# Fitting a nanobody to a Breoghania DUF6455 protein

The target, a DUF6455 domain-containing protein from Breoghania: MGILKHAGDHMQMMGEMMRQTDIDVSKAGGPSGDAFLRGSIVRCLFCKHGDECRSWLAEGHEHSEPPAFCRNAGRFESFREAL

The starting nanobody: QVQLQESGGGLVQAGDSLRLSCAASGRGFLIIAMGWFRQAPGKEREFVAASFDDTYYADSVKGRFTISRNNAKNTVYLQMNSLKPEDTAVYYCVADVVSLEGRYSPLGLKSYWGQGTQVTVSS

The two are predicted to dock like this:
């Protein structure tokens, strides 16, 4: 019963995507980390690939690159490389 | 945990203005969105306004209410102009947050609510 409740599924999928593709959220500290998370969340909240994302995650792609349909794929890869 | 504290409610006449404030406190979270809902006696709680990546308003308040946010203070404001008796309600602050204590998944989106502040607009 909040502002963004319709996006709850997408937030869970974003978290699972990050887990399977080894994006370490704990390294997203500070102002630049906050901006990274906010931008990533916005892209996922309004993403139209929810069914594809759900299916892809259900297949179990541990330690893989984010899929091309993911609007955060480039951002996640850049985040990882900057570490 | 997040705690929300509203202020600024009161009794005013139709046509007057009020400014509501809501400050969020706590640790270990990132506030994604803040906003306001209201509930009049005998009615369901309804959305009023929210500040997220942009600002969003219920049709009934567009042009009269303005939401703004001070991210440094985790505080949201609702400027209510041209108040009408129909705006009489308890106004609740709400914050949708992501916990920073988890690693990877689930990020978890959780909503926190204030106790509410009464706004009464007389004719």
């Amino acid at each position: 019963m909040g502002i963004l409740k319709h996006a709850g599924d997408h937030m869970q999928m974003m978290g699972e995507m990050m887990r399977q593709t080894d994006i370490d959220v704990s390294k997203a500290g500070g102002p630049s980390g906050d901006a990274f998370l906010r931008g990533s969340i916005v892209r996922c909240l309004f993403c139209k690939h929810g069914d594809e994302c759900r299916s892809w995650l259900a297949e179990g792609h541990e330690h893989s690159e984010p899929p091309a349909f993911c609007r955060n794929a480039g951002r996640f890869e850049s985040f990882r490389e900057a570490l | 945990q997040v705690q929300l504290q509203e202020s600024g409610g009161g009794l005013v006449q139709a046509g007057d203005s009020l400014r509501l404030s809501c400050a969020a406190s706590g640790r270990g979270f990132l506030i994604i969105a803040m906003g306001w809902f209201r509930q009049a006696p005998g009615k369901e709680r309804e959305f009023v306004a929210a500040s997220f990546d942009d600002t969003y308003y219920a049709d009934s308040v567009k042009g009269r209410f303005t939401i703004s946010r001070n991210n440094a203070k985790n505080t949201v404001y609702l400027q209510m102009n041209s108040l009408k008796p129909e705006d009489t309600a308890v106004y609740y602050c709400v914050a949708d947050v992501v916990s920073l204590e988890g690693r990877y998944s689930p990020l978890g989106l959780k909503s926190y609510w204030g106790q509410g502040t009464q706004v009464t607009v007389s004719s």

The target site combines an N-terminal loop (Met1 to Leu4), a loop around Ala28, and helices bearing Met11, Val25, Leu37, Ile41, Leu45 and Phe46 alongside charged Asp34 and Arg38. Numbering is sequential along each chain, not by an antibody scheme.

Nothing here is measured: all structures and effects on binding are computed. Every edit is to the binder, and each candidate is compared with the current lead, initially the starting nanobody, which has no reliable pose.

## CDR3 and the base of CDR1

Problem: What does Tyr104 to Asp in CDR3 do?

Solution: The prediction is essentially unchanged, so the start remains the lead. Neither version docks reliably, leaving no contacts to interpret.

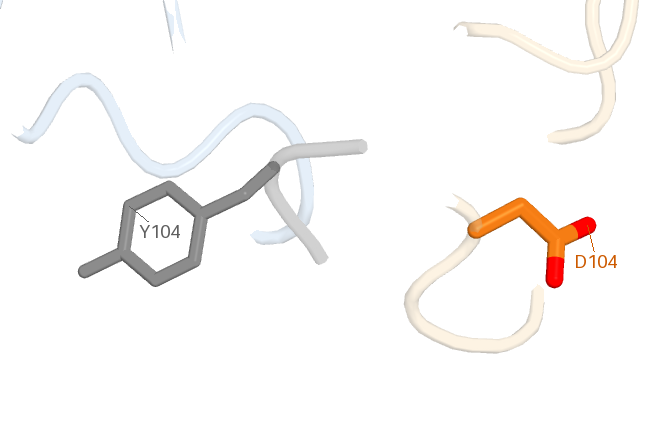
Tyr104 to Asp, overlaid on the new pose, with the old side chain gray and the new orange; target residues, otherwise blue, are too distant to appear. Only one of the repeated predictions is pictured each time, with dashes for its possible hydrogen bonds; the text goes by what most predictions agree on, which may be fewer bonds.

Problem: How does Met34 to Lys in CDR1 fare?

Solution: It makes no real predicted difference and is dropped. With a hydrophobic or a charged side chain here, the pose stays uncertain.

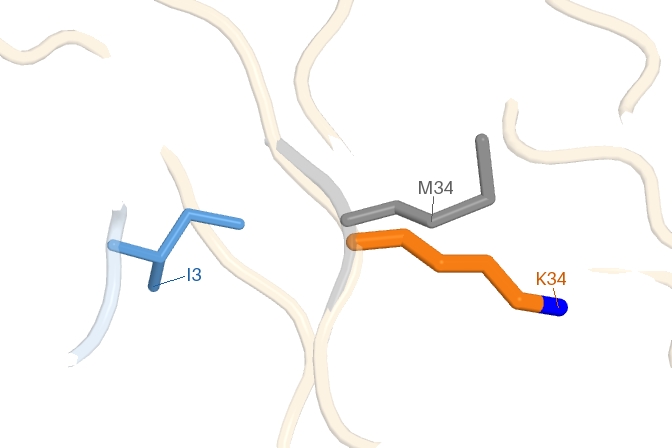
Met34 to Lys, with target Ile3.

Problem: What follows from Tyr104 to Lys in CDR3?

Solution: A predicted gain makes this the current lead. A pose emerges in which Lys104 rests against target Asp24 and forms a backbone-to-backbone hydrogen bond with target Val25. Tyr and Asp offer the same backbone groups, so lysine's advantage may be a flexible, positive side chain beside an acid.

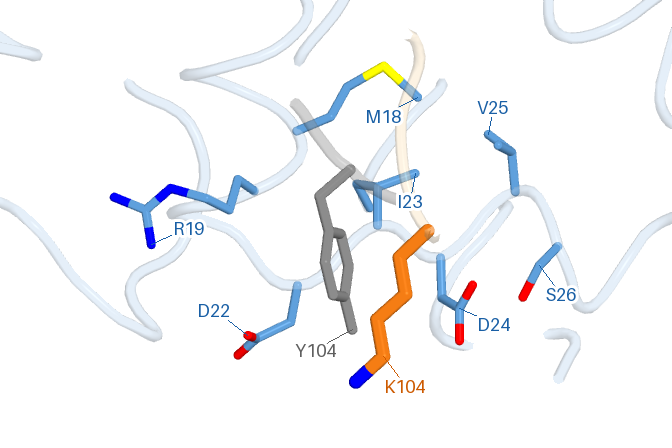
Tyr104 to Lys, with target Asp22, Asp24 and Val25.

## Around the target's N-terminal loop and helices

Problem: What happens with Ala33 to His in CDR1 plus Pro106 to Asn in CDR3?

Solution: The predicted loss is large, and the lead stands. Ala33 sits against target Ile3 and Leu4, and Pro106 against target Met18 and Leu37; the candidate has no dependable pose. Histidine may crowd the first patch, or asparagine may be too polar for the second.

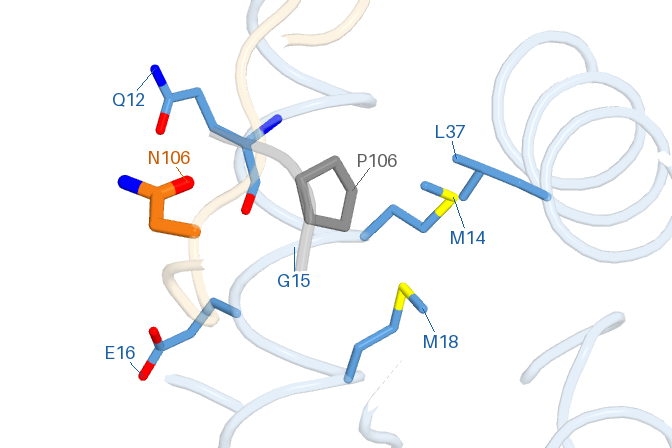
Pro106 to Asn, laid onto the earlier pose, with target Met18 and Leu37.

Problem: How do Gly35 to Val in CDR1 and Phe52 to Met in CDR2 fare together?

Solution: They bring a large predicted loss and are discarded. In the lead, Gly35 grazes target Ile3, while Phe52 meets target Leu4, Leu45 and Phe46. Docking becomes uncertain, perhaps because valine needs room that glycine does not, though neither edit is tested alone.

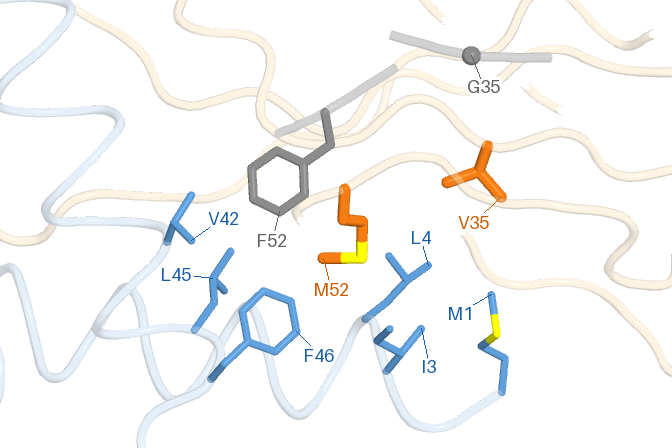
Phe52 to Met and Gly35 to Val, with target Ile3, Leu4, Leu45 and Phe46.

Problem: What comes of Arg103 to Asn with Ser111 to Asp, both in CDR3?

Solution: This is a predicted loss, so neither stays. Arg103 only brushes target Val25 and Ser26, and Ser111 target Met1 and Gly2, yet the candidate loses its clear pose. Such faint contacts do not explain the result.

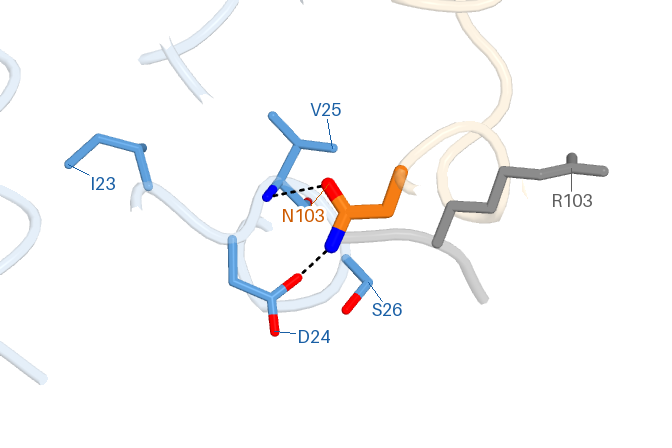
Arg103 to Asn, with target Asp24, Val25 and Ser26.

Problem: What do Leu100 to Arg and Leu109 to Met do in CDR3?

Solution: The prediction stays level, and the lead is retained. Arg100 keeps leucine's contact with target Leu37 and adds a salt bridge to target Asp34. Met109 still touches target Leu4 but exchanges Met11 for Ala7. Meanwhile, Lys104 loses its packing and hydrogen bond, and binder Pro106 leaves target Met18, plausibly offsetting the new bridge.

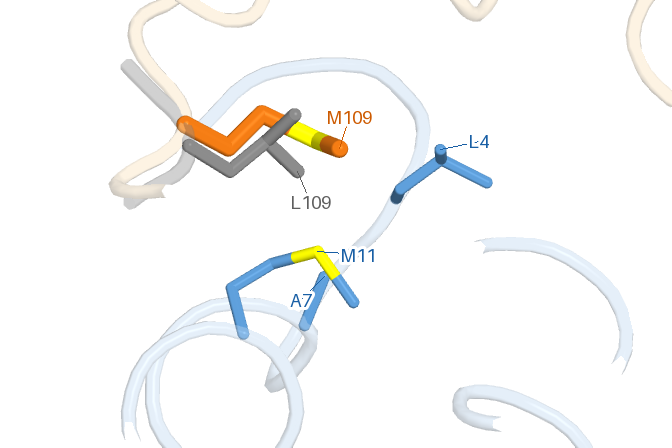
Leu109 to Met, with target Leu4, Ala7 and Met11.

Problem: What is the effect of Phe52 to Ala in CDR2?

Solution: It is about neutral in prediction and is not adopted. The ring's contacts with target Leu4, Leu45 and Phe46 dwindle to a light touch on Leu4, which binder Ile32 now reaches. Binder Ile31 loses its backbone hydrogen bond to target Arg38, and Lys104 leaves target Asp24. However, binder Arg69 no longer lies near the like-charged Arg38, so the changes may cancel.

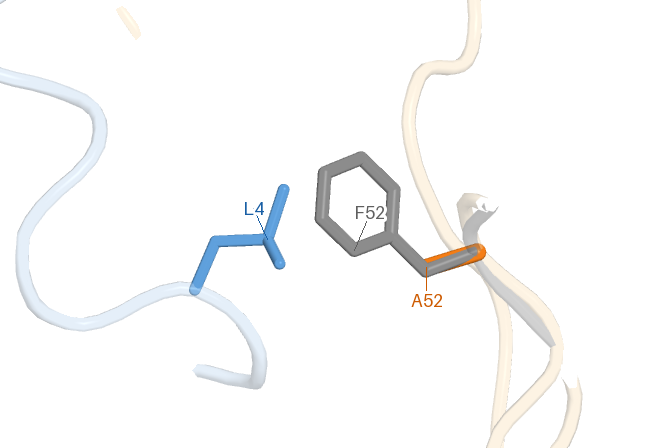
Phe52 to Ala, overlaid on the new pose, with target Leu4.

Problem: How does CDR3 respond to Lys104 to Tyr plus Leu107 to Arg?

Solution: A predicted loss leaves the lead in place. Lys104 engages target Asp24 and Val25, whereas Leu107 scarcely reaches target Gln12; the candidate cannot be placed reliably. This fits the earlier preference for lysine over tyrosine, although Arg107 may contribute.

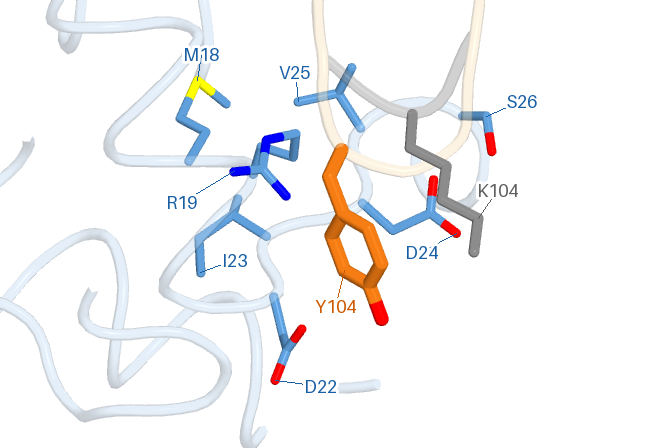
Lys104 to Tyr, laid onto the earlier pose, with target Asp24 and Val25.

## CDR1 and CDR2 along the Arg38 to Phe46 stretch

Problem: What results from Phe29 to Ile in CDR1 together with Phe52 to Ala in CDR2?

Solution: The pair gives a predicted gain and becomes the current lead. The pose shifts. Where Phe29 has no stable contact, the Ile29 backbone hydrogen-bonds to target Arg38, while Ala52 retains only target Phe46. Binder Leu30 moves from target Leu37 to Ile41, binder Ile32 moves from Ile41 to Leu4 and Leu45, and binder Ile31 gives up its bond to Arg38. Since Ala52 alone is neutral, the benefit probably needs Ile29, by itself or in combination.

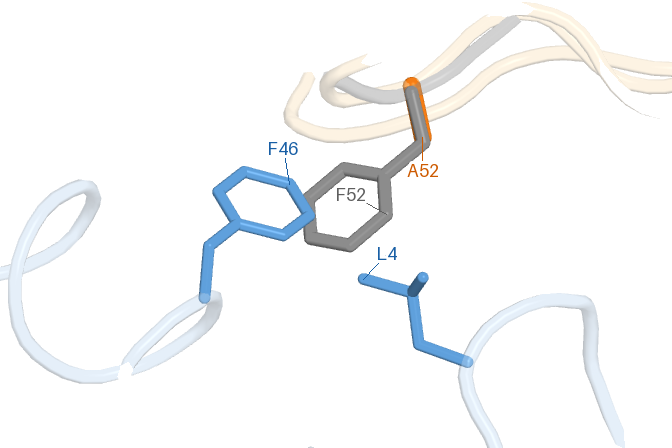
Phe52 to Ala, overlaid on the new pose, with target Leu4 and Phe46.

Problem: What does Ala52 to His in CDR2 do?

Solution: It produces a predicted loss, so alanine stays. Histidine keeps target Phe46 and adds Leu4, but more contact need not help: burying a polar ring against these hydrophobic side chains may cost more than it returns.

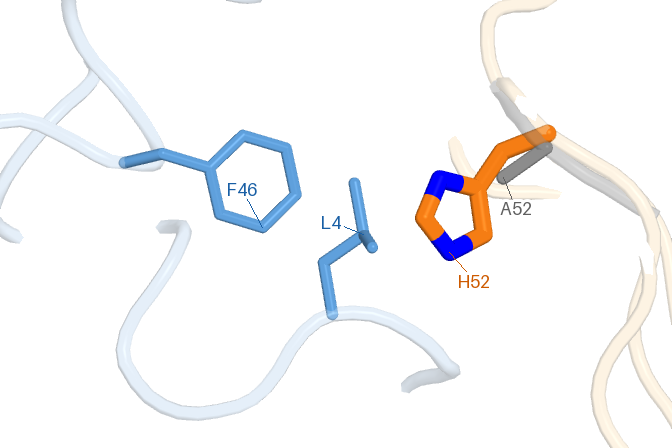
Ala52 to His, overlaid on the new pose, with target Leu4 and Phe46.

## The surface around target Met11

Problem: How do Val98 to Ala and Ser105 to Asp in CDR3 fare?

Solution: A large predicted loss rules them out. Val98 lies against target Met11 and Ile41, and Ser105 against target Val25; with the edits, no clear pose remains. Alanine may leave a hydrophobic gap, or aspartate may put charge against a nonpolar surface.

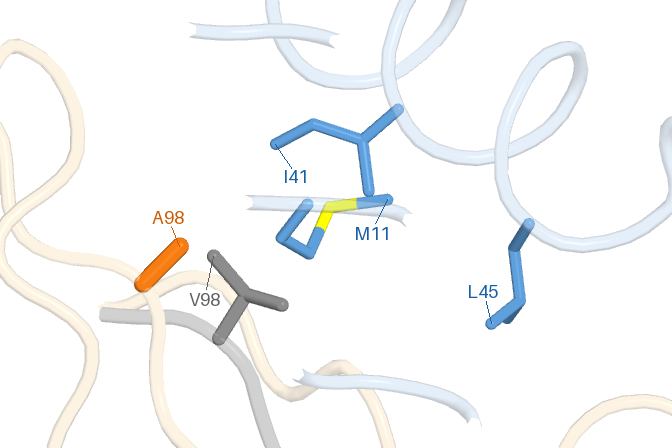
Val98 to Ala, with target Met11, Ile41 and Leu45.

Problem: What happens with Ile32 to Val in CDR1 and Leu109 to Ile in CDR3?

Solution: Both enter the current lead with a predicted gain. Position 32 keeps target Leu4 and Leu45, position 109 keeps target Ala7, Met11 and Leu45, and binder Pro106 gains target Gln12. Reshaping these aliphatic side chains may improve the fit, but neither can be credited separately.

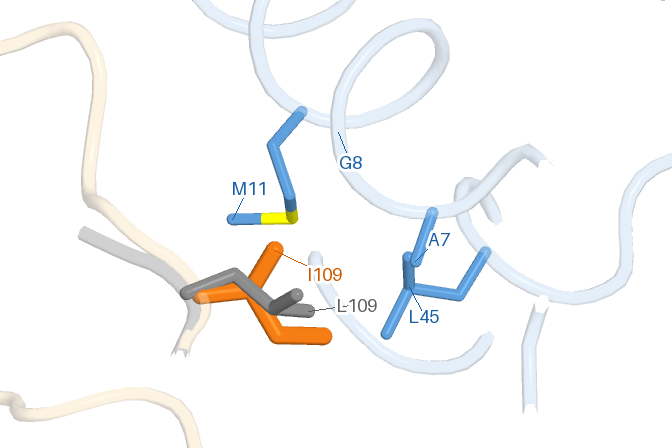
Leu109 to Ile, with target Ala7, Met11 and Leu45.

## The target's loops and Asp34

Problem: What follows from Ala33 to Pro in CDR1 with Ser111 to Thr in CDR3?

Solution: The outcome is a large predicted loss, and neither is kept. Pro33 still meets target Ile3 and Leu4, and Thr111 settles against target Gly2, which serine only skims. However, binder Ala50 loses its packing with Ile3, and binder Asp96 with Gly2. Proline's constrained backbone might distort the surface that holds this loop, though Thr111 could share responsibility.

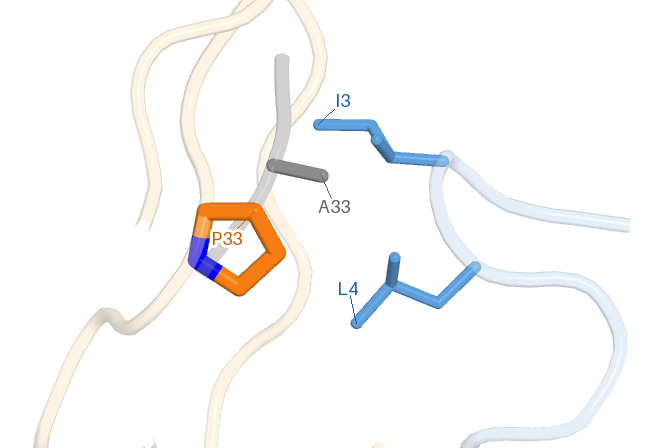
Ala33 to Pro, with target Ile3 and Leu4.

Problem: What do Asp53 to Val in CDR2 and Arg103 to Met in CDR3 do?

Solution: They cause a large predicted loss, and the lead holds. Asp53 touches target Phe46. Arg103 by now forms a salt bridge with target Asp34, hydrogen-bonds to the target Ala28 backbone and leans on target Leu37. Methionine cannot replace those polar interactions, which may explain why docking turns unreliable, but Val53 is not excluded.

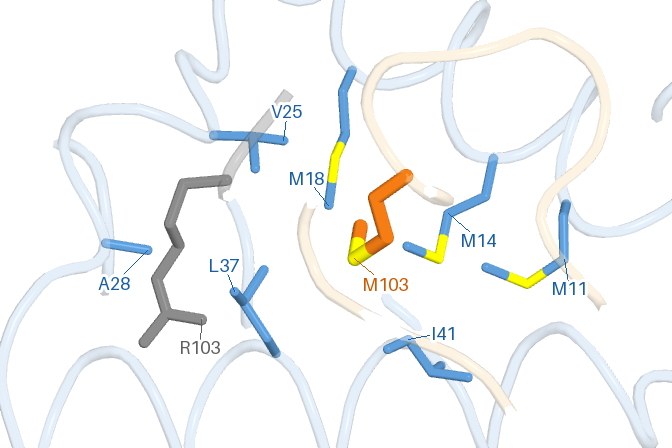
Arg103 to Met, laid onto the earlier pose, with target Val25, Ala28 and Leu37.

Problem: What is the effect of Asp96 to Tyr in CDR3?

Solution: This edit alone gives a large predicted loss and is rejected. Asp96 nestles against target Gly2 and Ile3 and hydrogen-bonds to the backbone of target Ile3 and Leu4. A compact carboxylate suits exposed backbone NH groups; tyrosine probably cannot match that geometry, and no trustworthy pose is found.

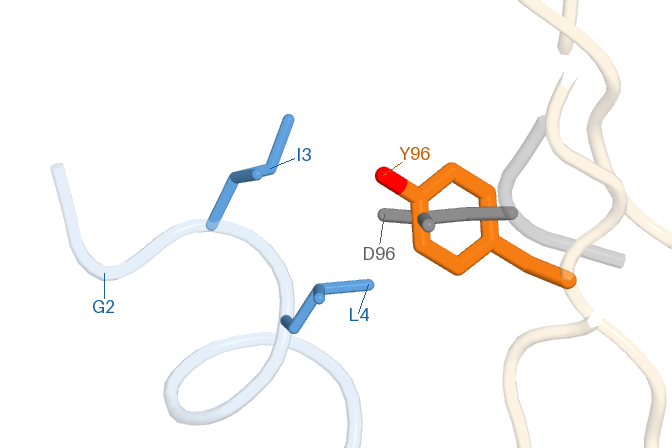
Asp96 to Tyr, with target Gly2, Ile3 and Leu4.

Problem: How do Ala33 to Tyr in CDR1 and Lys104 to Tyr in CDR3 fare?

Solution: The predicted loss is large, so the lead is unchanged. Ala33 fits against target Ile3 and Leu4, while Lys104 now only grazes target Val25. The candidate lacks a settled pose, plausibly through crowding at 33, although Tyr104 also features in an earlier loss.

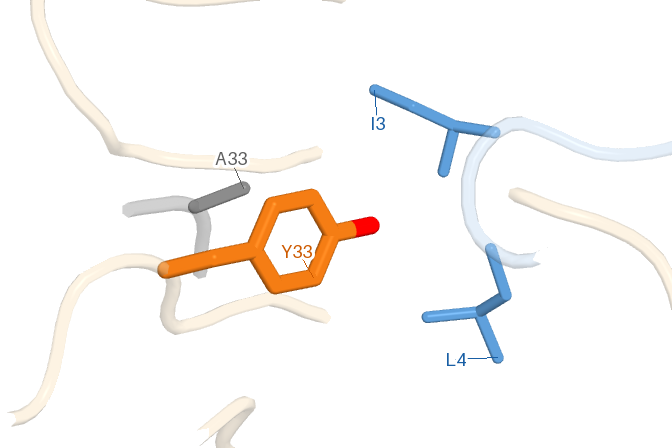
Ala33 to Tyr, with target Ile3 and Leu4.

## The whole interface

The best design carries Phe29 to Ile, Ile32 to Val, Phe52 to Ala, Tyr104 to Lys and Leu109 to Ile. It shows a large predicted gain over the start, with moderate confidence in its interface.

Its sequence: QVQLQESGGGLVQAGDSLRLSCAASGRGILIVAMGWFRQAPGKEREFVAASADDTYYADSVKGRFTISRNNAKNTVYLQMNSLKPEDTAVYYCVADVVSLEGRKSPLGIKSYWGQGTQVTVSS

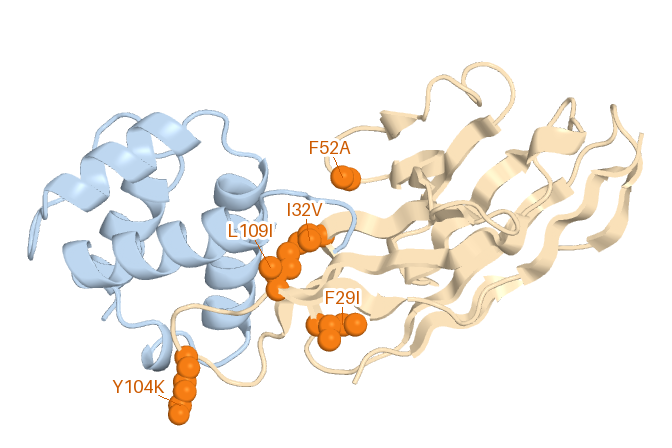
The final complex, with the target pale blue, the binder pale orange and side chains that differ from the start as orange spheres.

The predictions favor a binder that holds the target's N-terminal loop with a small Ala33 and a hydrogen-bonding Asp96. They favor aliphatic side chains at binder positions 30, 32, 98 and 109 across target Met11, Ile41 and Leu45, and Ala52 against target Phe46 when paired with Ile29, whose backbone meets target Arg38. Binder Arg103 supplies a positive partner for target Asp34, while Lys104 helps establish a pose but ends with little contact.

They disfavor tyrosine at 96 and histidine at 52. Less certainly, because the edits come in pairs, they also argue against bulk or proline at 33, shrinking Val98 and removing the charge of Arg103.